# A nanobody on the helices of tubulin-specific chaperone A

The surface this nanobody covers on tubulin-specific chaperone A, from Spirurina, is built of helices, with acidic and basic side chains standing among nonpolar ones. None of these binders has been made or tested, so all structures and outcomes are computed predictions.

Target sequence: MADAALLKEVNIKTGIVKRLVKELACYKKEAEKEESKLKSMKADPKADEYLVKKQAEVLQDTRQMIPNCTQRVVKALEDLKKVSFLELPS

Starting nanobody, numbered sequentially rather than by an antibody scheme: QVQLQESGGGLVQAGGSLRLSCAASGRTFRHFAIGWFRKAPGKEREFVAAISWISGFTYYADSVKGRFAFSRDNAKNTVYLQMNSLKPEDTAVYYCVASRDFHGDWGDEEGYEYWGQGTQVTVSS

Predicted complex (target, then binder):
């Protein structure tokens, strides 16, 4: 039946959104950890300046993934809305 | 750019185990979702397993769930697929795949930018 196929598609697209939202939350948590590590390294007078610079680059790389992942969540939500809108009768 | 190199394939008796490895060069796997597809003779290529970008969630095709275990070692820039309780039906060429920007279903082959050369797994009865 058309309703069963539509519900399956809704479930798949909902799963994609849930997965990407979890990824976004994990990127935010990882950036917090990396920032704390960088702060600790900068406070240590024995810290190697090269390693501090590398840690700052790691943090920046992780932070860049946040808008990337956010955009993918938005696209996945748009795909889900298209299917869900067609499911709703007037 | 990312190049993927699979290893660990071979011949094994039914009920046996193999561990596939996929190593990346050029860039770190750190921000990639990684997966495995397989192609058996006379069958369409099919999704086997995936591991998410950073959360580490794993996902498996129903045919392998409970028998295969996917893991990631970011320090070694390598992923592993532990294959237990192997059946003749698991005989196939296995491909490591990777994607950074994917937002589709795991089984969508077109969402993966990088593909390895493949490694043969043969399970004898």
């Amino acid at each position: 039946m058309a309703d069963a196929a539509l519900l399956k598609e809704v479930n798949i697209k909902t799963g994609i959104v849930k997965r990407l939202v979890k990824e976004l939350a994990c990127y935010k948590k990882e950036a917090e950890k990396e920032e704390s590590k960088l702060k600790s390294m900068k406070a240590d007078p024995k810290a190697d300046e090269y390693l501090v610079k590398k840690q700052a680059e790691v943090l920046q790389d992780t932070r860049q993934m946040i808008p990337n992942c956010t955009q993918r969540v938005v696209k996945a939500l748009e795909d889900l809305k298209k299917v869900s809108f067609l499911e709703l009768p007037s | 750019q990312v190049q993927l190199q699979e290893s660990g394939g071979g011949l094994v008796q039914a009920g046996g185990s193999l561990r596939l490895s996929c190593a990346a060069s050029g860039r770190t796997f750190r921000h990639f979702a990684i997966g495995w597809f397989r192609k058996a003779p006379g069958k369409e290529r099919e999704f086997v397993a995936a591991i998410s970008w950073i959360s580490g969630f794993t996902y498996y095709a129903d045919s392998v769930k409970g028998r295969f275990a996917f893991s990631r070692d970011n320090a070694k820039n390598t992923v592993y697929l532990q294959m237990n309780s192997l059946k003749p039906e698991d005989t196939a060429v296995y491909y490591c795949v990777a994607s950074r920007d994917f937002h589709g279903d795991w089984g969508d082959e077109e969402g993966y930018e990088y593909w390895g050369q493949g490694t043969q797994v043969t399970v004898s009865s």

The binder's CDR1 loop meets an acidic patch formed by target Glu30, Glu34 and Asp61. CDR2 gathers around target Glu23, and CDR3 lies against target Arg19 and Arg72. Each mutant is made from the running best, initially this starting design, and compared with it. All edits are to the binder.

## The loops around target Glu23

With arginine 30 to asparagine, serine 55 to isoleucine and histidine 103 to glutamate in place, the target is predicted to be engaged worse than by the running best. Binder Arg30 normally forms salt bridges with target Glu30 and Glu34, Ser55 hydrogen-bonds to target Glu23, and His103 rests against target Arg72 and Lys75. The mutant cannot be placed reliably, so its contacts are unknown, although lost charge pairing is a plausible cost.

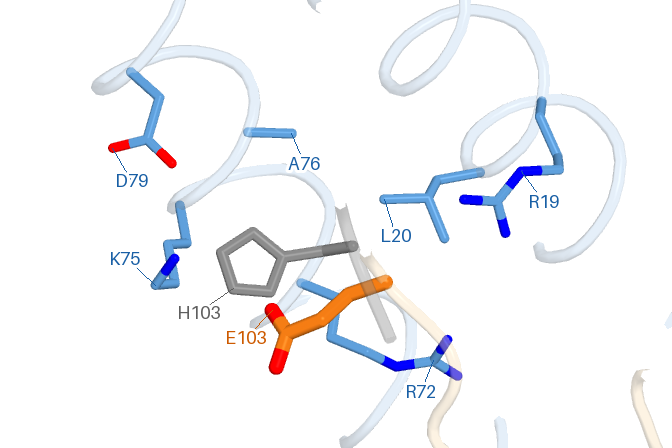
Histidine 103 to glutamate, with the old side chain gray, the new one orange, and target residues including Arg72, Lys75 and Asp79 blue. Dashes in these pictures mark polar contacts in a single prediction; the text goes by what most predictions agree on, which may be fewer bonds.

After histidine 31 to tyrosine, serine 55 to aspartate and phenylalanine 102 to tyrosine, affinity is expected to fall sharply. Binder His31 ordinarily touches target Tyr27 and Met65 and hydrogen-bonds to target Asp61, while the Phe102 backbone bonds to target Arg72. No dependable arrangement emerges. Aspartate beside target Glu23 may be repelled, but the edits cannot be separated.

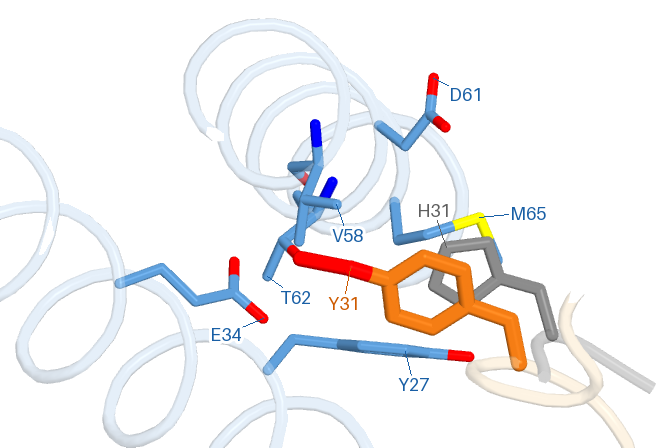
Histidine 31 to tyrosine, near target Tyr27, Asp61 and Met65.

The mutant combining arginine 30 to asparagine with glycine 104 to glutamate has lower predicted affinity. Its position on the target is uncertain. Short, neutral asparagine cannot reproduce arginine's salt bridges, and glutamate adds a side chain where the binder's backbone hydrogen-bonds to target Arg19. Either could matter.

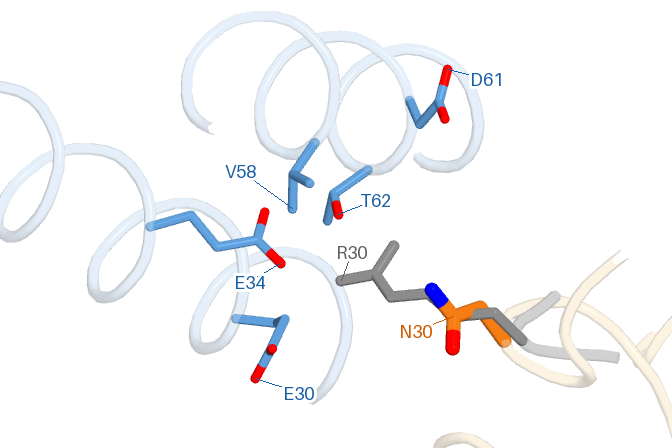
Arginine 30 to asparagine, facing target Glu30, Glu34 and Thr62.

With serine 52 to aspartate and serine 55 to alanine, modelled engagement is far worse than for the running best. Both serines hydrogen-bond to target Glu23. Alanine lacks a hydroxyl, and aspartate would set one negative charge against another. This is a chemical inference, since the model finds no convincing placement. The starting design remains the running best.

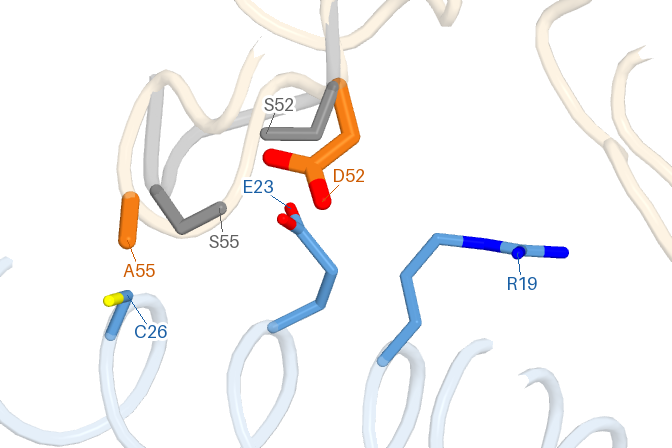
Serine 52 to aspartate and serine 55 to alanine, laid onto the earlier pose beside target Arg19, Glu23 and Cys26.

Given serine 55 to threonine and aspartate 105 to tyrosine, affinity is expected to increase. Binder Thr55 trades serine's hydrogen bonds for packing against target Lys22, Glu23 and Cys26, perhaps helped by its extra methyl group. Binder Tyr105 touches target Ile12 as aspartate does, but a ring plausibly suits that nonpolar neighbour better. Elsewhere, binder His31 gains a hydrogen bond to target Glu30, and Asp101 loses its bond to target Asn68. Neither edit can take sole credit, and both are carried forward.

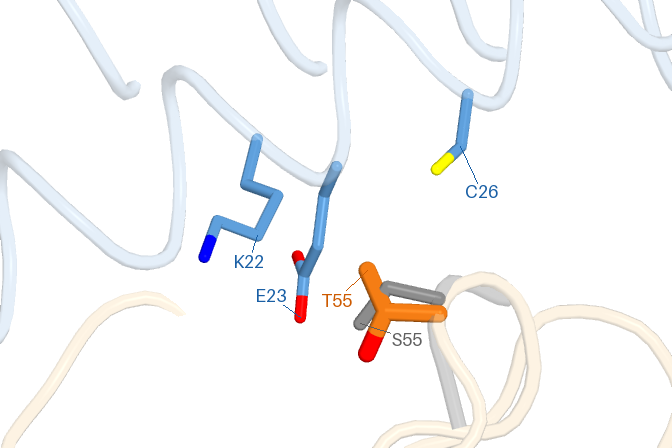
Serine 55 to threonine, beside target Lys22, Glu23 and Cys26.

The mutant with arginine 30 to aspartate, isoleucine 54 to asparagine and threonine 55 to tryptophan has much lower computed affinity. In the running best, Arg30 also pairs with target Asp61, and Ile54 lies across target Glu23, Cys26, Tyr27 and Glu30. Without a trustworthy structure, charge reversal, lost nonpolar packing and tryptophan's bulk all remain possible causes.

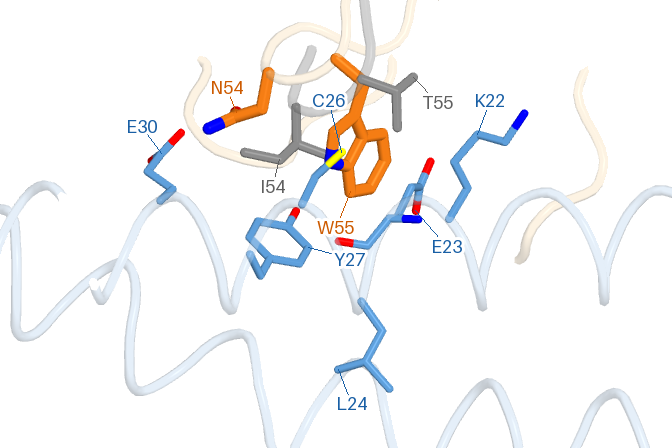
Isoleucine 54 to asparagine and threonine 55 to tryptophan, overlaid on the earlier pose near target Glu23, Cys26 and Tyr27.

With serine 52 to lysine and aspartate 101 to glutamate in place, predicted binding is far weaker. Binder Ser52 normally bonds to target Glu23, and Asp101 now forms a salt bridge with target Arg72. Both replacements offer complementary charge, but they are longer and may not fit. The mutant's own contacts are unresolved.

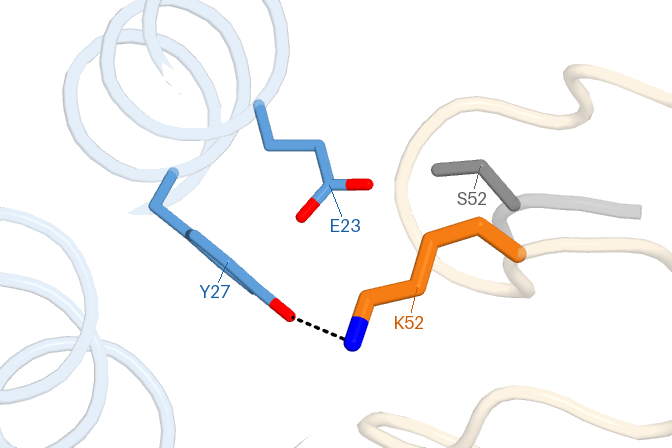
Serine 52 to lysine, near target Glu23 and Tyr27.

## CDR3 beside target Arg19 and Arg72

After aspartate 101 to tyrosine alone, affinity is expected to stay about the same. The salt bridge to target Arg72 gives way to packing against target Met65 and Asn68. The ring's contacts seem to compensate for the lost charge pair, and the edit is not kept.

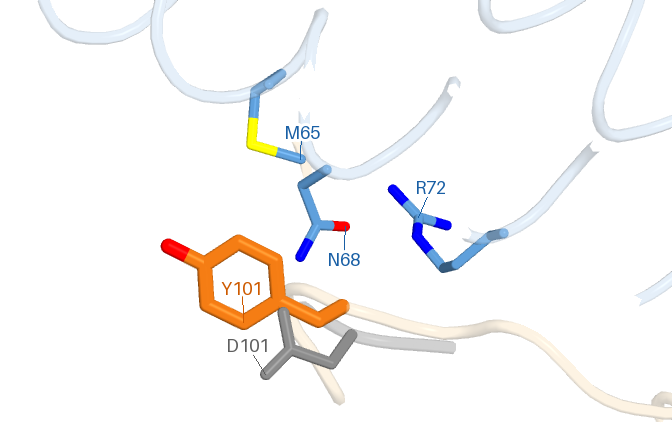
Aspartate 101 to tyrosine, beside target Met65, Asn68 and Arg72.

The mutant pairing tyrosine 59 to histidine with aspartate 101 to tyrosine roughly maintains its predicted affinity. Binder Tyr59 only grazes target Arg19, so little seems lost when histidine finds no lasting partner. Tyr101 again lies against target Met65 and Asn68. The binder's Phe102 backbone gains a hydrogen bond to target Arg19, while His31 loses its bond to target Glu30. Neither edit is retained.

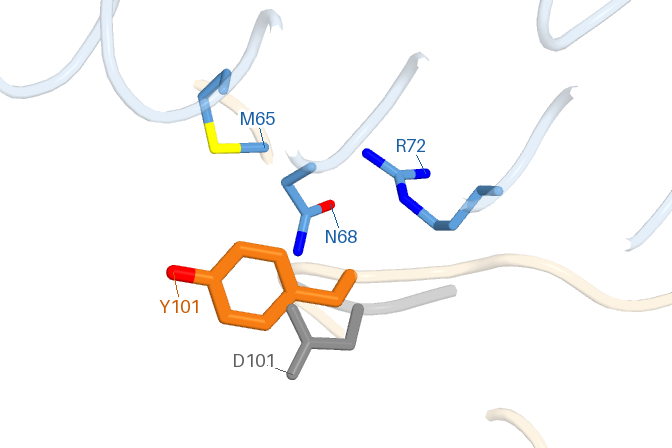
Aspartate 101 to tyrosine in this mutant, with target Met65, Asn68 and Arg72.

With phenylalanine 102 to glutamine and glycine 104 to aspartate, the target is engaged less well in the model. Binder Gln102 replaces packing against target Arg19 with a hydrogen bond, and its backbone bonds to target Arg72. Asp104 gives up glycine's backbone bond to target Arg19 and pairs with target Lys75, but sits near the like charge of target Asp79. Binder His31 and Ile54 also lose contacts with target Glu30, as does His103 with target Arg72. The new polar contacts apparently fail to repay these costs.

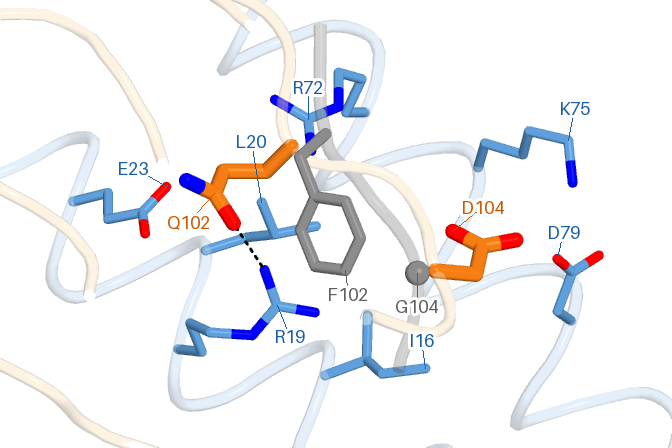
Phenylalanine 102 to glutamine and glycine 104 to aspartate, among target Arg19, Arg72, Lys75 and Asp79.

## Across the helical face, from target Ile12 to Met65

For the mutant with histidine 31 to tryptophan, threonine 55 to arginine and phenylalanine 57 to tryptophan, affinity is expected to drop steeply. Binder His31 nestles against target Tyr27, Thr62 and Met65 while bonding to target Glu30 and Asp61. Binder Thr55 and Phe57 both touch target Lys22. Every replacement is larger, which suggests crowding, though no reliable complex is available to confirm it.

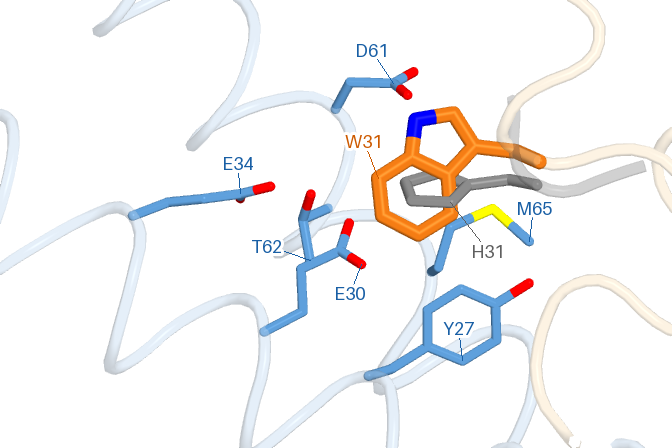
Histidine 31 to tryptophan, superimposed on the earlier pose near target Tyr27, Asp61, Thr62 and Met65.

The glycine 104 to valine mutant's computed affinity decreases. Valine reaches target Ile16, but the backbone bond to target Arg19 disappears. Farther away, binder Arg30 loses target Asp61 and Thr62, and Thr55 loses target Cys26, although binder Arg27 picks up a salt bridge with target Asp61. A side chain here may shift how the whole nanobody sits.

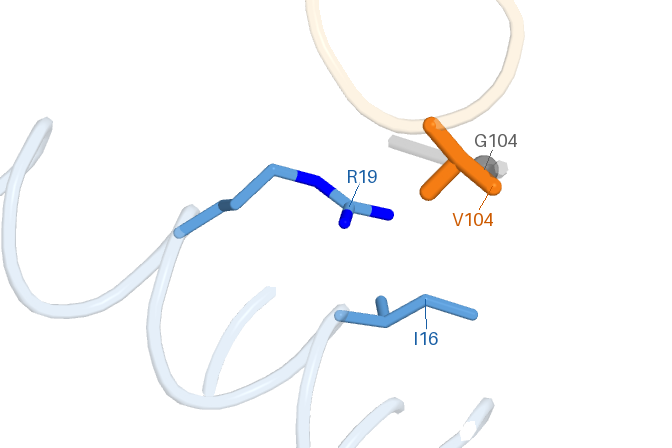
Glycine 104 to valine, beside target Ile16 and Arg19.

With threonine 55 to glutamate and glycine 104 to phenylalanine in place, predicted engagement is worse. Binder Glu55 loses threonine's packing and finds no stable contact, whereas Phe104 keeps the backbone bond to target Arg19. Binder Trp53 gains packing against target Glu23, Cys26 and Tyr27, but Arg30 loses its links to target Asp61 and Thr62, and His31 its bond to target Asp61. Preserving the backbone bond is evidently not enough.

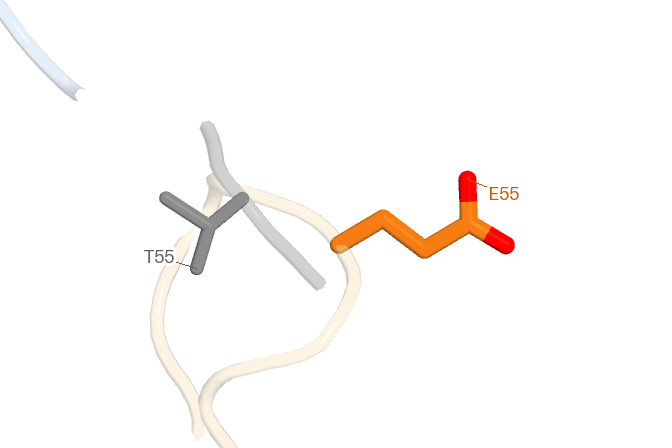
Threonine 55 to glutamate, with the old binder laid onto the new pose and no target residue near enough to draw.

After serine 52 to lysine alone, affinity is expected to decrease greatly. Lysine might seem a natural partner for target Glu23, yet the mutant has no credible placement. The site probably needs serine's short hydrogen-bonding side chain more than an opposite charge. This edit could also account for the earlier loss alongside aspartate 101 to glutamate.

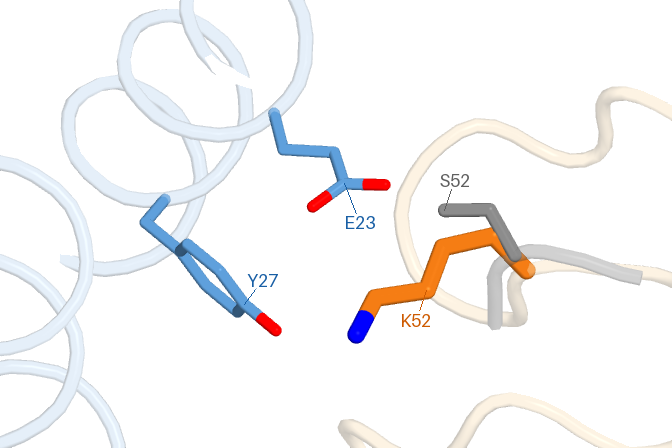
Serine 52 to lysine as a lone edit, with target Glu23 and Tyr27.

The tyrosine 105 to phenylalanine mutant's predicted affinity is essentially maintained. Either ring rests on target Ile12, suggesting that the hydroxyl is dispensable. Binder Asp101 regains its hydrogen bond to target Asn68 without clear benefit, and the running best keeps tyrosine.

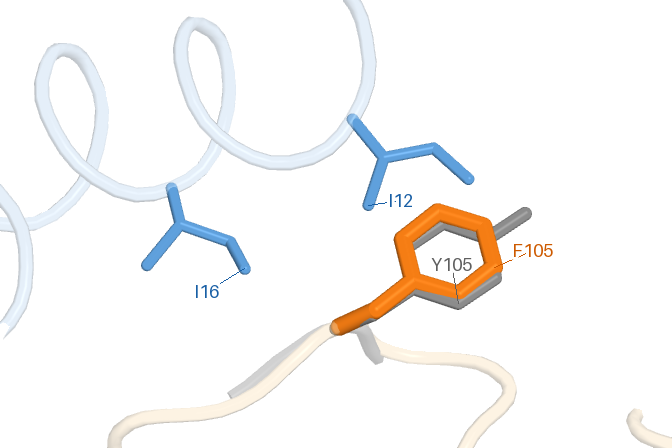
Tyrosine 105 to phenylalanine, near target Ile12 and Ile16.

With arginine 30 to glutamine, histidine 31 to glutamine and isoleucine 54 to aspartate, modelled binding is far poorer. No pose can be trusted, so the explanation rests on the old contacts. The glutamines remove a positive charge from the target's acidic patch and a ring from beside target Tyr27, while aspartate would bring negative charge close to target Glu23 and Glu30.

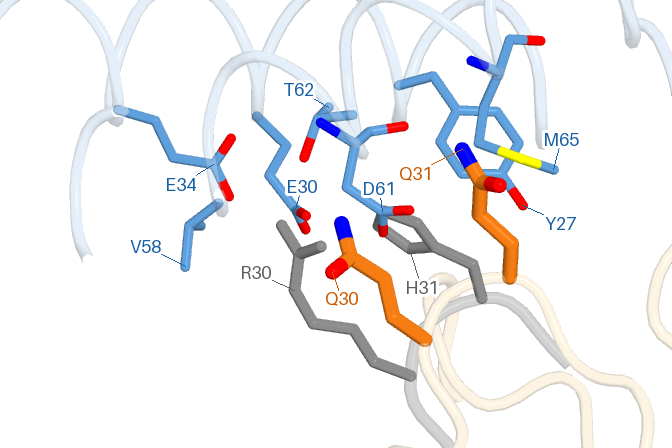
Arginine 30 to glutamine and histidine 31 to glutamine, laid onto the earlier pose near target Tyr27, Glu30, Glu34 and Asp61.

## The basic flanks at target Lys22 and Arg72

Given phenylalanine 57 to tyrosine, aspartate 101 to asparagine and histidine 103 to serine, affinity is expected to rise. Binder Tyr57 adds a hydrogen bond to its packing against target Lys22. Asn101 gives up the salt bridge and only brushes target Met65, Asn68 and Arg72. Ser103 still touches target Arg72, while backbone bonding to target Arg19 passes from binder position 103 to Phe102. Binder His31 switches a hydrogen bond from target Glu30 to Thr62. These mixed changes single out no cause, and all three edits enter the running best.

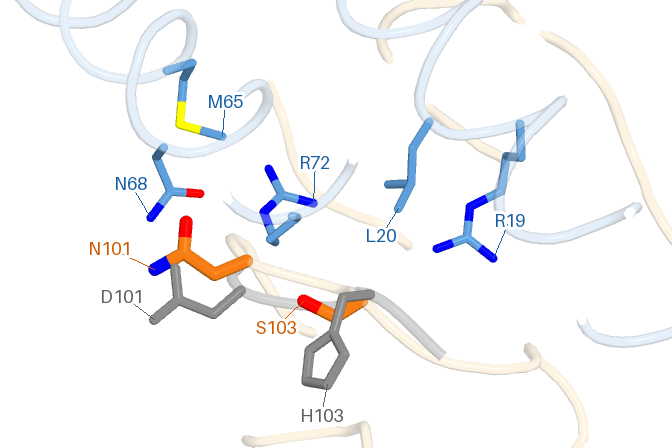
Aspartate 101 to asparagine and histidine 103 to serine, near target Arg19, Asn68 and Arg72.

The tyrosine 57 to aspartate mutant's predicted affinity increases. Binder Asp57 still lies against target Lys22, but a salt bridge replaces the hydrogen bond. Because the edit stands alone, the gain belongs to this position, probably because the lysine is better served by an opposite charge than by an aromatic ring. The edit is kept.

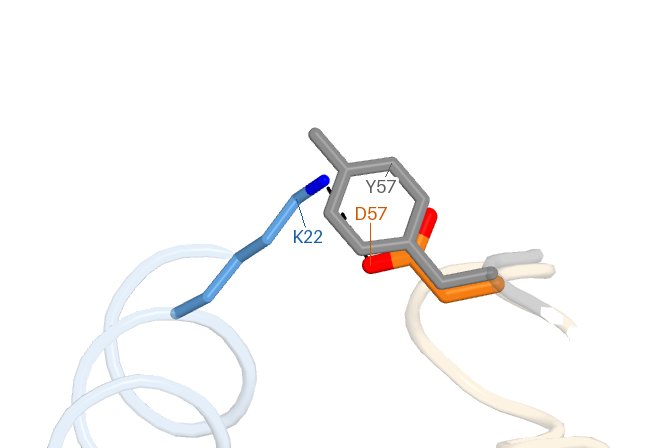
Tyrosine 57 to aspartate, beside target Lys22.

## The whole interface

The best design overall carries Thr55, Asp57, Asn101, Ser103 and Tyr105. It is predicted to bind far better than the start, and its interface is modelled with confidence.

Final sequence: QVQLQESGGGLVQAGGSLRLSCAASGRTFRHFAIGWFRKAPGKEREFVAAISWITGDTYYADSVKGRFAFSRDNAKNTVYLQMNSLKPEDTAVYYCVASRNFSGYWGDEEGYEYWGQGTQVTVSS

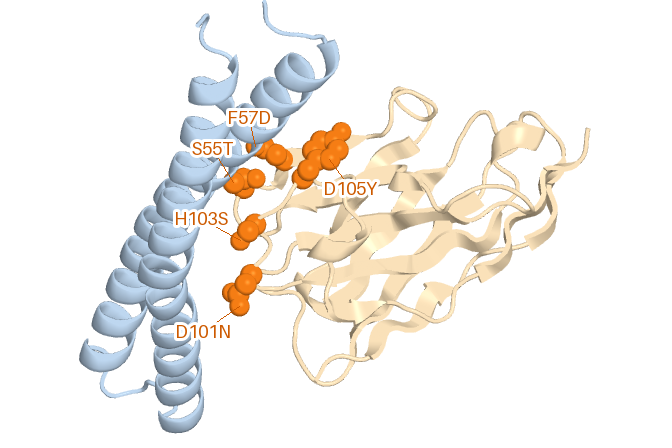
The whole final complex, with the target pale blue, the binder pale orange and side chains that differ from the start shown as orange spheres.

In CDR1, the predictions favor a long, positive Arg30 facing the target's acidic patch and a compact His31 ring against target Tyr27, Thr62 and Met65. In CDR2, they favor nonpolar Ile54 over target Cys26 and Tyr27, with a modestly sized Thr55 alongside. Evidence for these positions comes only from combined edits. Single edits give firmer support to the small hydroxyl side chain of binder Ser52 at target Glu23, and to acidic Asp57 at target Lys22.

In CDR3, the favored design keeps Gly104, whose backbone meets target Arg19, along with Phe102 and Trp106 against that same arginine. Either tyrosine or phenylalanine at binder position 105 suits target Ile12, and position 101 can do without its negative charge.

The predictions argue against lysine at binder position 52 and against giving position 104 a side chain, since every such mutant tried fares worse. More tentatively, they discourage removing the charge of binder Arg30, putting bulky residues at positions 31 or 55, and placing acids at positions 52, 54 or 55, close to target Glu23.